# Substitutions in a minibinder designed against a mycobacterial amidohydrolase

The target was an amidohydrolase family protein from Mycobacterium, possibly a single domain of it, and the binder had 92 residues. All structures and binding effects described here were predicted by computation, and none was measured.

Target sequence: MSCHLSRSNYEMLPTPPVGFPSYNHDFMVTYSLLAANQVMSLIFDGVFDRFPTLRIVFVEHAFTWILPLMWRMDAIYAARKSRVDIKRKPSEYVKEHIKFTTQPLDYPEDKTELTRALEWMECEKILLFSSDYPHWTFDDPRWLVKHLPKAARDAVMYKNGIATYHLPESVPVLEGQTRVL

Starting design: RYRIKIELIMKNKNPPELAEALREGLEKLLGDSNVELYAYKDDDGNYVVEVEFDMDPKEDSELFQKIMQIMMEEAEKFDAKDMIIIISPESQ

Folding the sequences together gives this model.
């Protein structure tokens, strides 16, 4: 018998991004666009209405882009409500069913604008702090906490992670070509 | 490539039977036995089945929907409470 890692955060994630600078830039931007496409498809195809307990975490896709996307999707929903077969506006599905890790962090030169954007997106419902160390960029826990709205700090920094990930205690482990370890 | 991790959370159910059903469904769809499965009990006493595999993002919309269908059909058979899907870019 073997146990999974003691914390269910990003310790189980793939190795850190590596590669040449041009590959890294293309890689990171491309995954953000794919994630945005997946978000729209999941919502408008009614996946969360069919599977109301489903939750999805996007790791290392950046996240600030979700704010204008939610605005855009809600506007389309309002304009075409009779043509879409989903029960709620798209931003409600994002806030209930989807989370993003905080790395990599995009921010404007004026950091008060970052705090305002975090408030606008209701980041306590959307973000999970990444504790994968070492990391390549600005994900110092102390720096991030300083820019989070105070009411969101516990949720983003640890409560959302605890609610999302599970700690193994003792399990039968199946492995092999057709077995679980 | 994406690394996909799916967690199904159950209460007082036998995880190995669910894990085997998921393995069979996913291996049939993916054409490969690179599916890693783990079964364990969390701090709250829930049984957890974790499934991990790699997926090509170019094929993501239709393939992802088929994966979702398999996961949800098996989760309903075993009365799973929650499902969490974690999507990570795979580094080279």
């Amino acid at each position: 018998m073997s146990c999974h890692l003691s914390r269910s955060n990003y310790e189980m994630l793939p190795t850190p991004p590596v590669g040449f600078p041009s590959y890294n830039h293309d890689f990171m931007v491309t995954y953000s666009l794919l994630a945005a496409n997946q978000v729209m498809s999941l919502i408008f195809d009614g996946v969360f209405d069919r599977f109301p307990t489903l939750r999805i975490v996007f790791v290392e896709h950046a996240f600030t882009w979700i704010l204008p996307l939610m605005w855009r999707m809600d506007a389309i929903y309002a304009a075409r409500k009779s043509r879409v077969d989903i029960k709620r506006k798209p931003s409600e599905y994002v806030k209930e069913h989807i989370k993003f890790t905080t790395q990599p962090l995009d921010y404007p030169e004026d950091k008060t604008e970052l705090t305002r954007a975090l408030e606008w997106m209701e980041c306590e419902k959307i973000l999970l702090f990444s504790s994968d160390y070492p990391h390549w960029t600005f994900d110092d826990p102390r720096w991030l906490v300083k820019h989070l709205p105070k009411a969101a700090r516990d949720a983003v920094m640890y409560k959302n992670g605890i609610a999302t990930y599970h700690l193994p205690e003792s399990v039968p482990v199946l492995e092999g070509q057709t077995r679980v370890l | 490539r994406y690394r996909i991790k799916i967690e199904l959370i159950m209460k007082n159910k036998n995880p190995p039977e669910l894990a085997e059903a998921l393995r069979e469904g996913l291996e049939k769809l993916l054409g490969d036995s690179n599916v890693e499965l783990y079964a364990y009990k969390d701090d709250d006493g829930n049984y957890v089945v974790e499934v991990e595999f790699d997926m090509d993002p170019k094929e993501d919309s239709e393939l992802f929907q088929k994966i979702m269908q398999i996961m949800m059909e098996e989760a309903e058979k075993f009365d799973a409470k929650d499902m969490i899907i974690i999507i990570s870019p795979e580094s080279q």

The starting design laid its fourth strand along a target strand, with binder M83, I85 and I87 making backbone hydrogen bonds to target R55, V57 and V59. Side chains from this binder strand rested against target L54, F58, T164 and Y165, among others. The binder's second strand and the following loop met the target loop from H166 to E169, while binder Y2 and P89 lay against target Y31.

Each mutant was made from the current lead, initially this design, and compared with it. Substitutions are always in the binder.

## Y to F at position 2, I to V at position 86

The modelled interface deteriorated, and the binder adopted a different pose. In the first strand, binder F2 kept the tyrosine's contact with target Y31 but lost L34. In the fourth, the shorter V86 still met target V57 but no longer reached Y165. Either loss of nonpolar packing could have contributed.

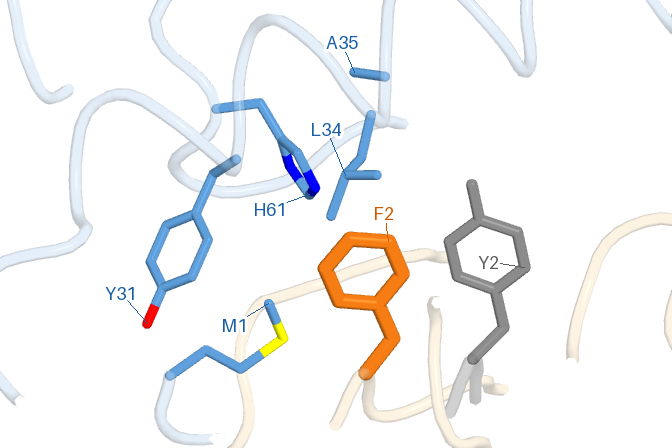
Y to F at position 2 near target Y31, L34 and H61, with the old side chain gray, the new one orange and target residues blue. These views use one predicted model apiece and draw its polar contacts as dashes; the text goes by what most predictions agree on, which may be fewer bonds.

## D to A at position 43, E to D at position 90

This mutant left the modelled interface essentially unchanged. Binder A43, in a loop, replaced the aspartate's packing against target L167 with a backbone hydrogen bond to the same residue. Loop position 90 had no persistent contact either way. A shift in pose brought binder F64 against target Q38, without net benefit.

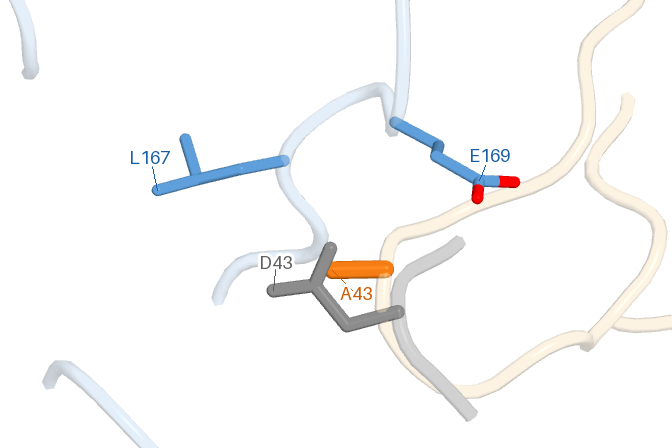
D to A at position 43, beside target L167 and E169.

## K to Y at position 5, S to T at position 33, D to E at position 82

The modelled interface held level. Binder D82, in the fourth strand, had only grazed target T53 and R55, whereas the longer E82 formed a salt bridge with R55 and a hydrogen bond to H166. As the pose shifted, however, binder K41 and D42 lost their hydrogen bonds to target E169 and H166, possibly cancelling the gain. Positions 5 and 33 made no lasting contact.

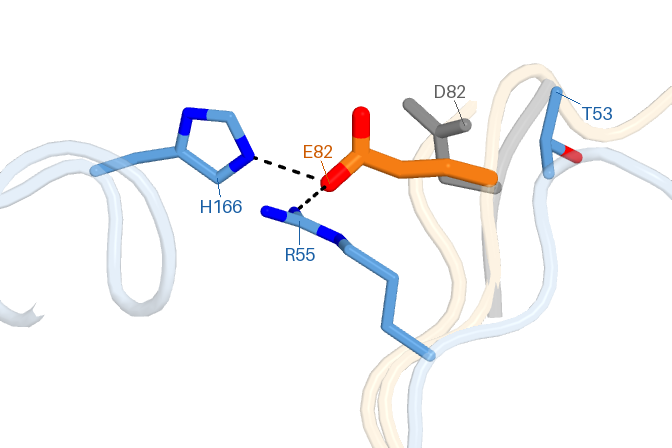
D to E at position 82 near target T53, R55 and H166, with the old binder superposed on the new pose.

## I to V at position 86, S to E at position 88

The modelled interface deteriorated, with a shift in pose. Binder V86 again lost target Y165. Further along the strand, E88 kept the serine's contact with target V59 but placed a negative charge near target E60. The recurrence of valine in a poorer mutant suggested that position 86 needed more reach, although repulsion might also have mattered.

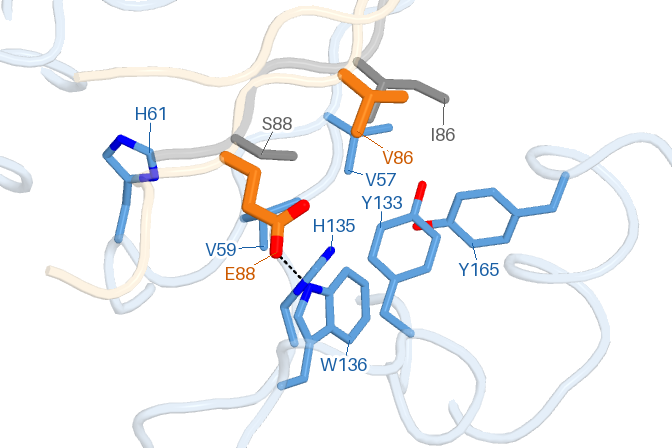
I to V at position 86 and S to E at position 88, with target V57, V59, H61 and Y165.

## A to Q at position 19, R to S at position 23

No appreciable change in the modelled interface followed, though the pose moved. Both positions lay in the binder's first helix. Position 19 stayed clear of the target, and position 23 traded a glancing contact with target V180 for one with L181.

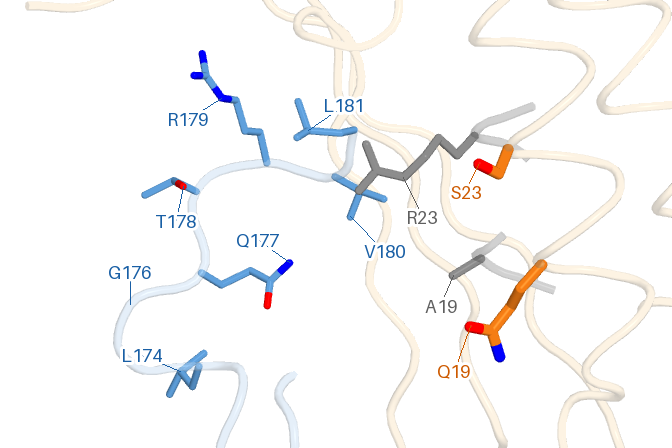
R to S at position 23 and A to Q at position 19, with target residues including T178, V180 and L181.

## K to Y at position 5, L to I at position 37, M to Q at position 83

The modelled interface was comparable to the current lead's, despite a different pose. Binder I37, in the second strand, lost the leucine's contact with target V180, and position 5 remained unengaged. Binder M83 had packed against target L54 and hydrogen-bonded to the R55 backbone, but polar Q83 only brushed T53 and R55. The contacts did not explain why these losses were tolerated.

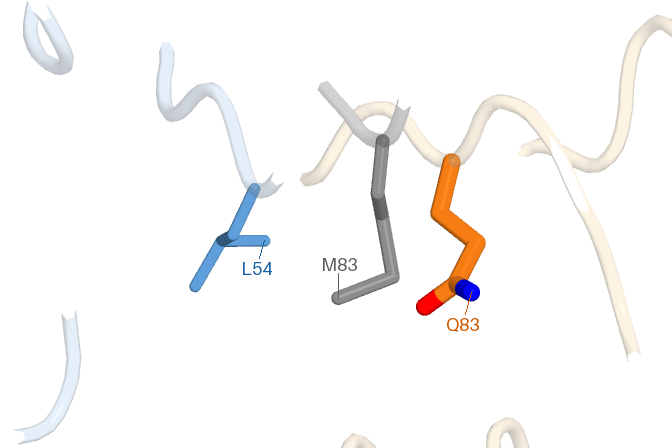
M to Q at position 83, beside target L54.

## Y to I at position 40, I to H at position 84, S to V at position 88

The modelled interface neither improved nor deteriorated. Binder Y40, in the second strand, had covered target H166 and P168, whereas I40 met L181 in a shifted pose. Binder H84 preserved contact with target R55 and T164, as V88 did with V59. Hydrogen bonds to target H166 and E169 disappeared, perhaps offset by new packing against target F27, Q38 and F51.

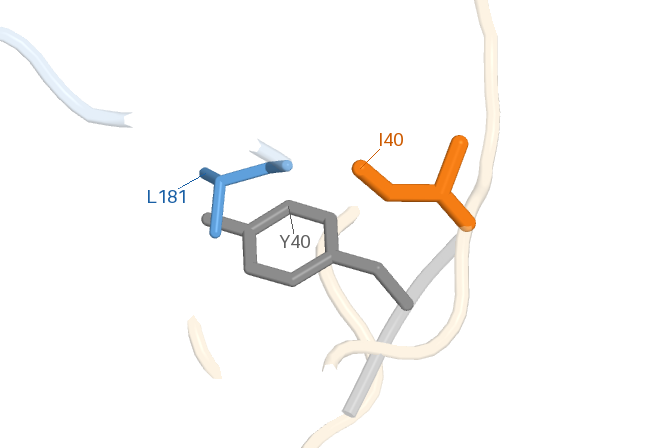
Y to I at position 40 beside target L181, with the old binder superposed on the new pose.

## A to V at position 39, D to E at position 82

The modelled interface improved, and this mutant became the current lead. Binder E82 packed against target R55, which the aspartate had scarcely reached, and in the shifted pose binder M83 gained a backbone hydrogen bond to target T53. Binder V39, in the second strand, lost the alanine's faint contact with target P172. Extended strand pairing was a plausible cause, but neither substitution could be credited alone, and E82 had earlier appeared in a neutral mutant.

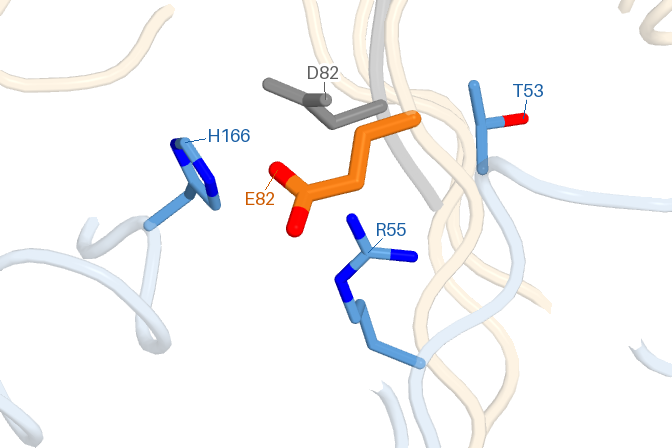
D to E at position 82, with target T53, R55 and H166.

## R to H at position 23, E to V at position 82, I to L at position 87

The modelled interface deteriorated sharply, and the pose changed. Binder I87 had packed against target F58 and made backbone hydrogen bonds to V57 and V59, while L87 merely skimmed V59 and H61. Binder V82 now met target L54 and the R55 backbone, as M83 had in the starting design, suggesting that the strand had slipped. Binder H23 lost the arginine's packing against target V180. Isoleucine's branched shape may have helped hold the strand, though its effect was not isolated.

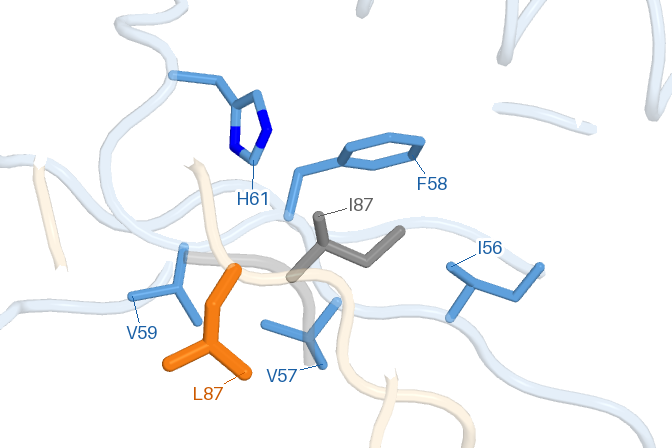
I to L at position 87, along target I56, V57, F58, V59 and H61.

## V to L at position 48, E to D at position 82, E to D at position 90

These substitutions made little difference to the modelled interface. Binder D82 again only grazed target T53 and R55, L48 in the third strand lost a marginal contact with target H166, and position 90 stayed free. The shifted binder gave up packing on target P168 and L174 but gained contacts with F27, T30 and S41. Glutamate at position 82 thus appeared dispensable here.

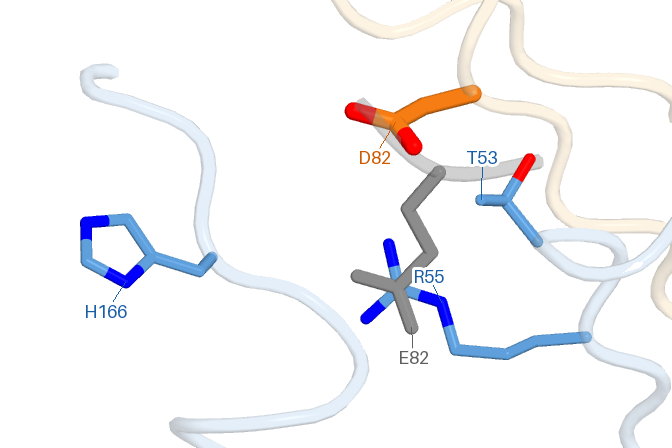
E to D at position 82, near target T53, R55 and H166.

## Y to F at position 2, R to Q at position 23, Q to L at position 69

The modelled interface stayed much the same. Lacking a hydroxyl, binder F2 lost the hydrogen bond that Y2 made to target H61 in the current lead, but packed against Y31, L34 and H61. Binder Q23 released target V180, and position 69 in the second helix remained out of contact. This tolerance of phenylalanine pointed toward V86 as the likelier liability in the first mutant.

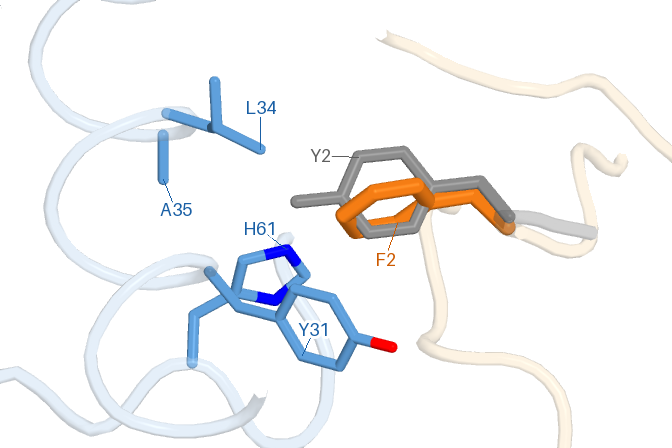
Y to F at position 2, with target Y31, L34, A35 and H61.

## V to I at position 35, L to V at position 37, S to E at position 88

The outcome for the modelled interface was neutral. Binder positions 35 and 37 had no stable contact before or after. Binder E88 again lay against target V59 and near the like charge of E60, while the shifted pose let binder E82 form a salt bridge with target R55. The charge at position 88 was therefore tolerable in this setting, casting further suspicion on V86 in their earlier pairing.

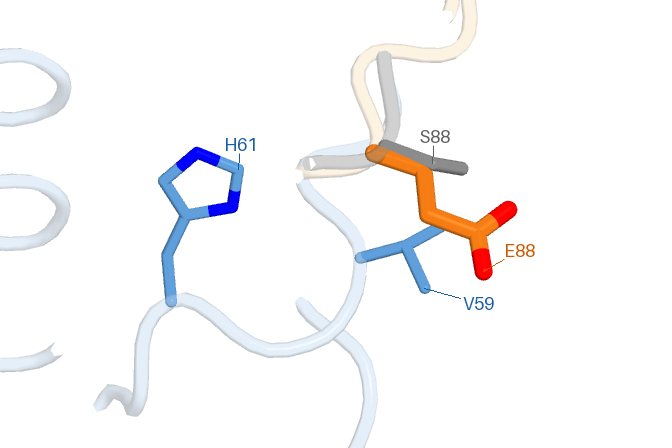
S to E at position 88, beside target V59 and H61.

## I to L at position 86, I to A at position 87, S to N at position 91

A large deterioration of the modelled interface resulted, along with a shift in pose. Binder L86 retained both target V57 and Y165, and loop residue N91 gained only a slight contact with target E60. Binder A87 kept its backbone hydrogen bonds to target V57 and V59 but lost F58. Backbone pairing therefore seemed insufficient without a well-fitting nonpolar side chain.

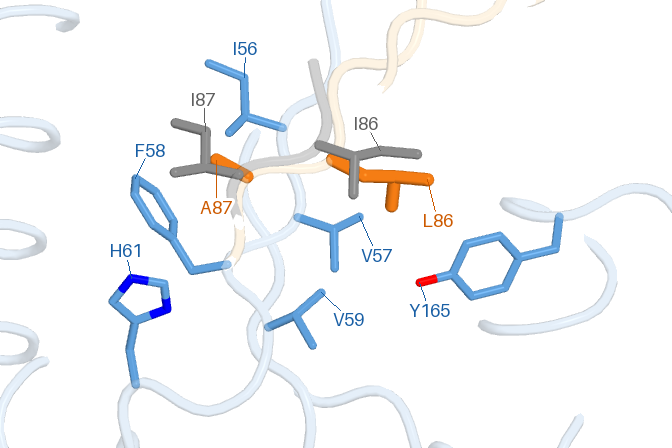
I to A at position 87 and I to L at position 86, with target V57, F58, V59 and Y165.

## Y to W at position 38, E to D at position 82, I to L at position 84

The modelled interface remained on a par with the current lead's. In a shifted pose, binder W38 in the second strand met target R179 instead of L174. Binder D82 exchanged packing on target R55 for a hydrogen bond to T53, and L84 added target R55 and H166 to the existing T164 contact. Binder M83 lost its backbone bond to target T53 as K81 gained one, so the changes may have balanced.

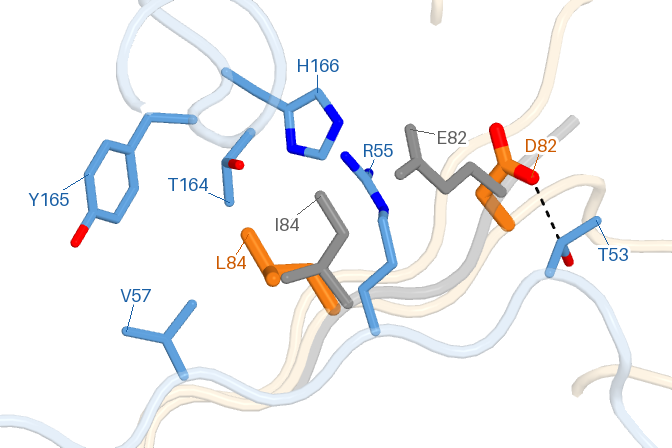
I to L at position 84 and E to D at position 82, with target T53, R55, T164 and H166.

## N to Y at position 46, I to D at position 85, I to M at position 87

The modelled interface deteriorated severely, and the binder could not be placed reliably. In the current lead, binder N46 in the third strand had only brushed target H166, whereas I85 and I87 had paired with the target strand and covered L54 and F58. Putting a charge against nonpolar L54 was probably costly, and flexible methionine may have fitted F58 poorly, but no new contacts were available to check either inference.

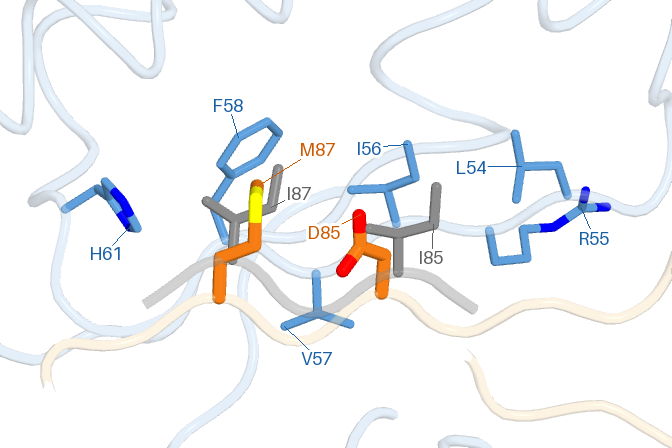
I to D at position 85 and I to M at position 87, with target L54, R55, V57 and F58.

## Y to L at position 38, D to P at position 43

The modelled interface was largely unaffected. Binder L38 packed against target L181 instead of L174. Proline has no backbone amide hydrogen, and binder P43 lost the backbone hydrogen bond that D43 made to target L167 in the current lead. A new backbone bond between binder L37 and target R179 may have compensated.

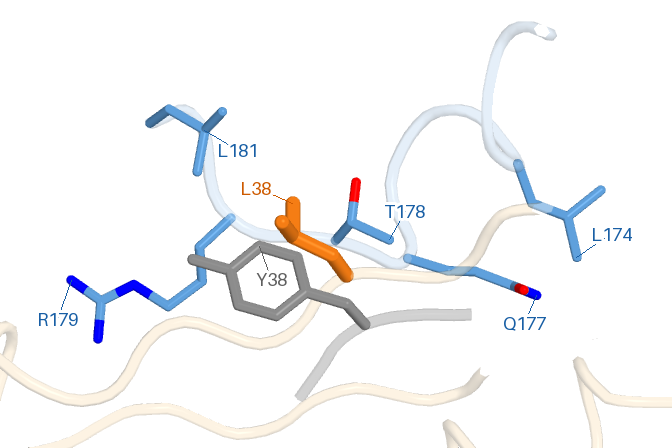
Y to L at position 38, near target L174, R179 and L181.

## R to K at position 23, D to K at position 43, E to R at position 52

The modelled interface improved, making this mutant the current lead. Binder K43 kept the backbone hydrogen bond to target L167 and added packing against it. Binder K23 left target V180 and only grazed G176, while position 52 in the third strand made no persistent contact. Replacing acidic residues with basic ones may have suited the region around target E169, but no salt bridge appeared at these positions and their separate contributions remained unknown.

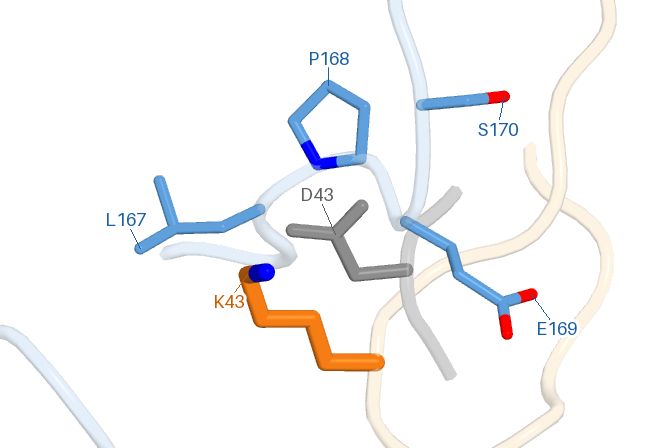
D to K at position 43, with target L167, P168, E169 and S170.

## The final design and the target's preferences

The last mutant was the best overall, with a confidently modelled interface that was greatly improved over the start. It carried V39 and E82 from the earlier lead, together with K23, K43 and R52.

Final design: RYRIKIELIMKNKNPPELAEALKEGLEKLLGDSNVELYVYKDKDGNYVVEVRFDMDPKEDSELFQKIMQIMMEEAEKFDAKEMIIIISPESQ

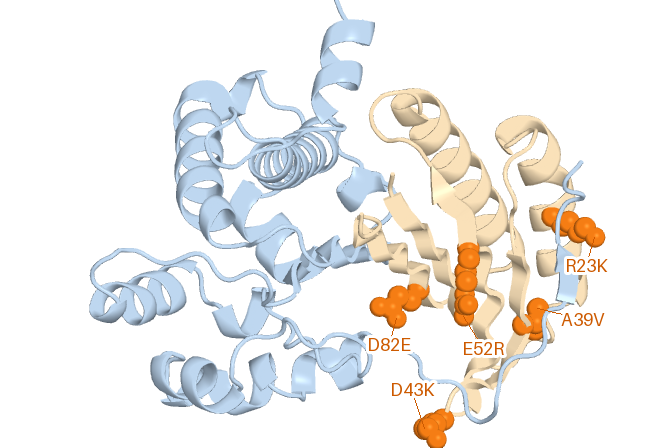
The final complex, with the target pale blue, the binder pale orange and side chains that differ from the start as orange spheres.

The predictions favored a binder strand, positions 83 to 87, paired with the target backbone from T53 to V59 and supported by nonpolar side chains. They favored isoleucine at binder position 85 against target L54 and at 87 against target F58. Every mutant that replaced I87 deteriorated greatly, although each carried other substitutions. Position 86 appeared to need enough length to reach both target V57 and Y165, as isoleucine and leucine did.

The surrounding contacts were more forgiving. In the final model, binder residues 35 to 43 followed the target from H166 to T178 through packing and backbone hydrogen bonds, with K43 against target L167. Binder E82 met target R55 and H166, though aspartate was tolerated. Either aromatic residue tried at binder position 2 could cover target Y31, and positions 84 and 88 accepted varied chemistry.

Above all, the predictions favored preserving the fit of the central strand, and avoiding a charge at binder position 85, valine at 86, and leucine, alanine or methionine at 87.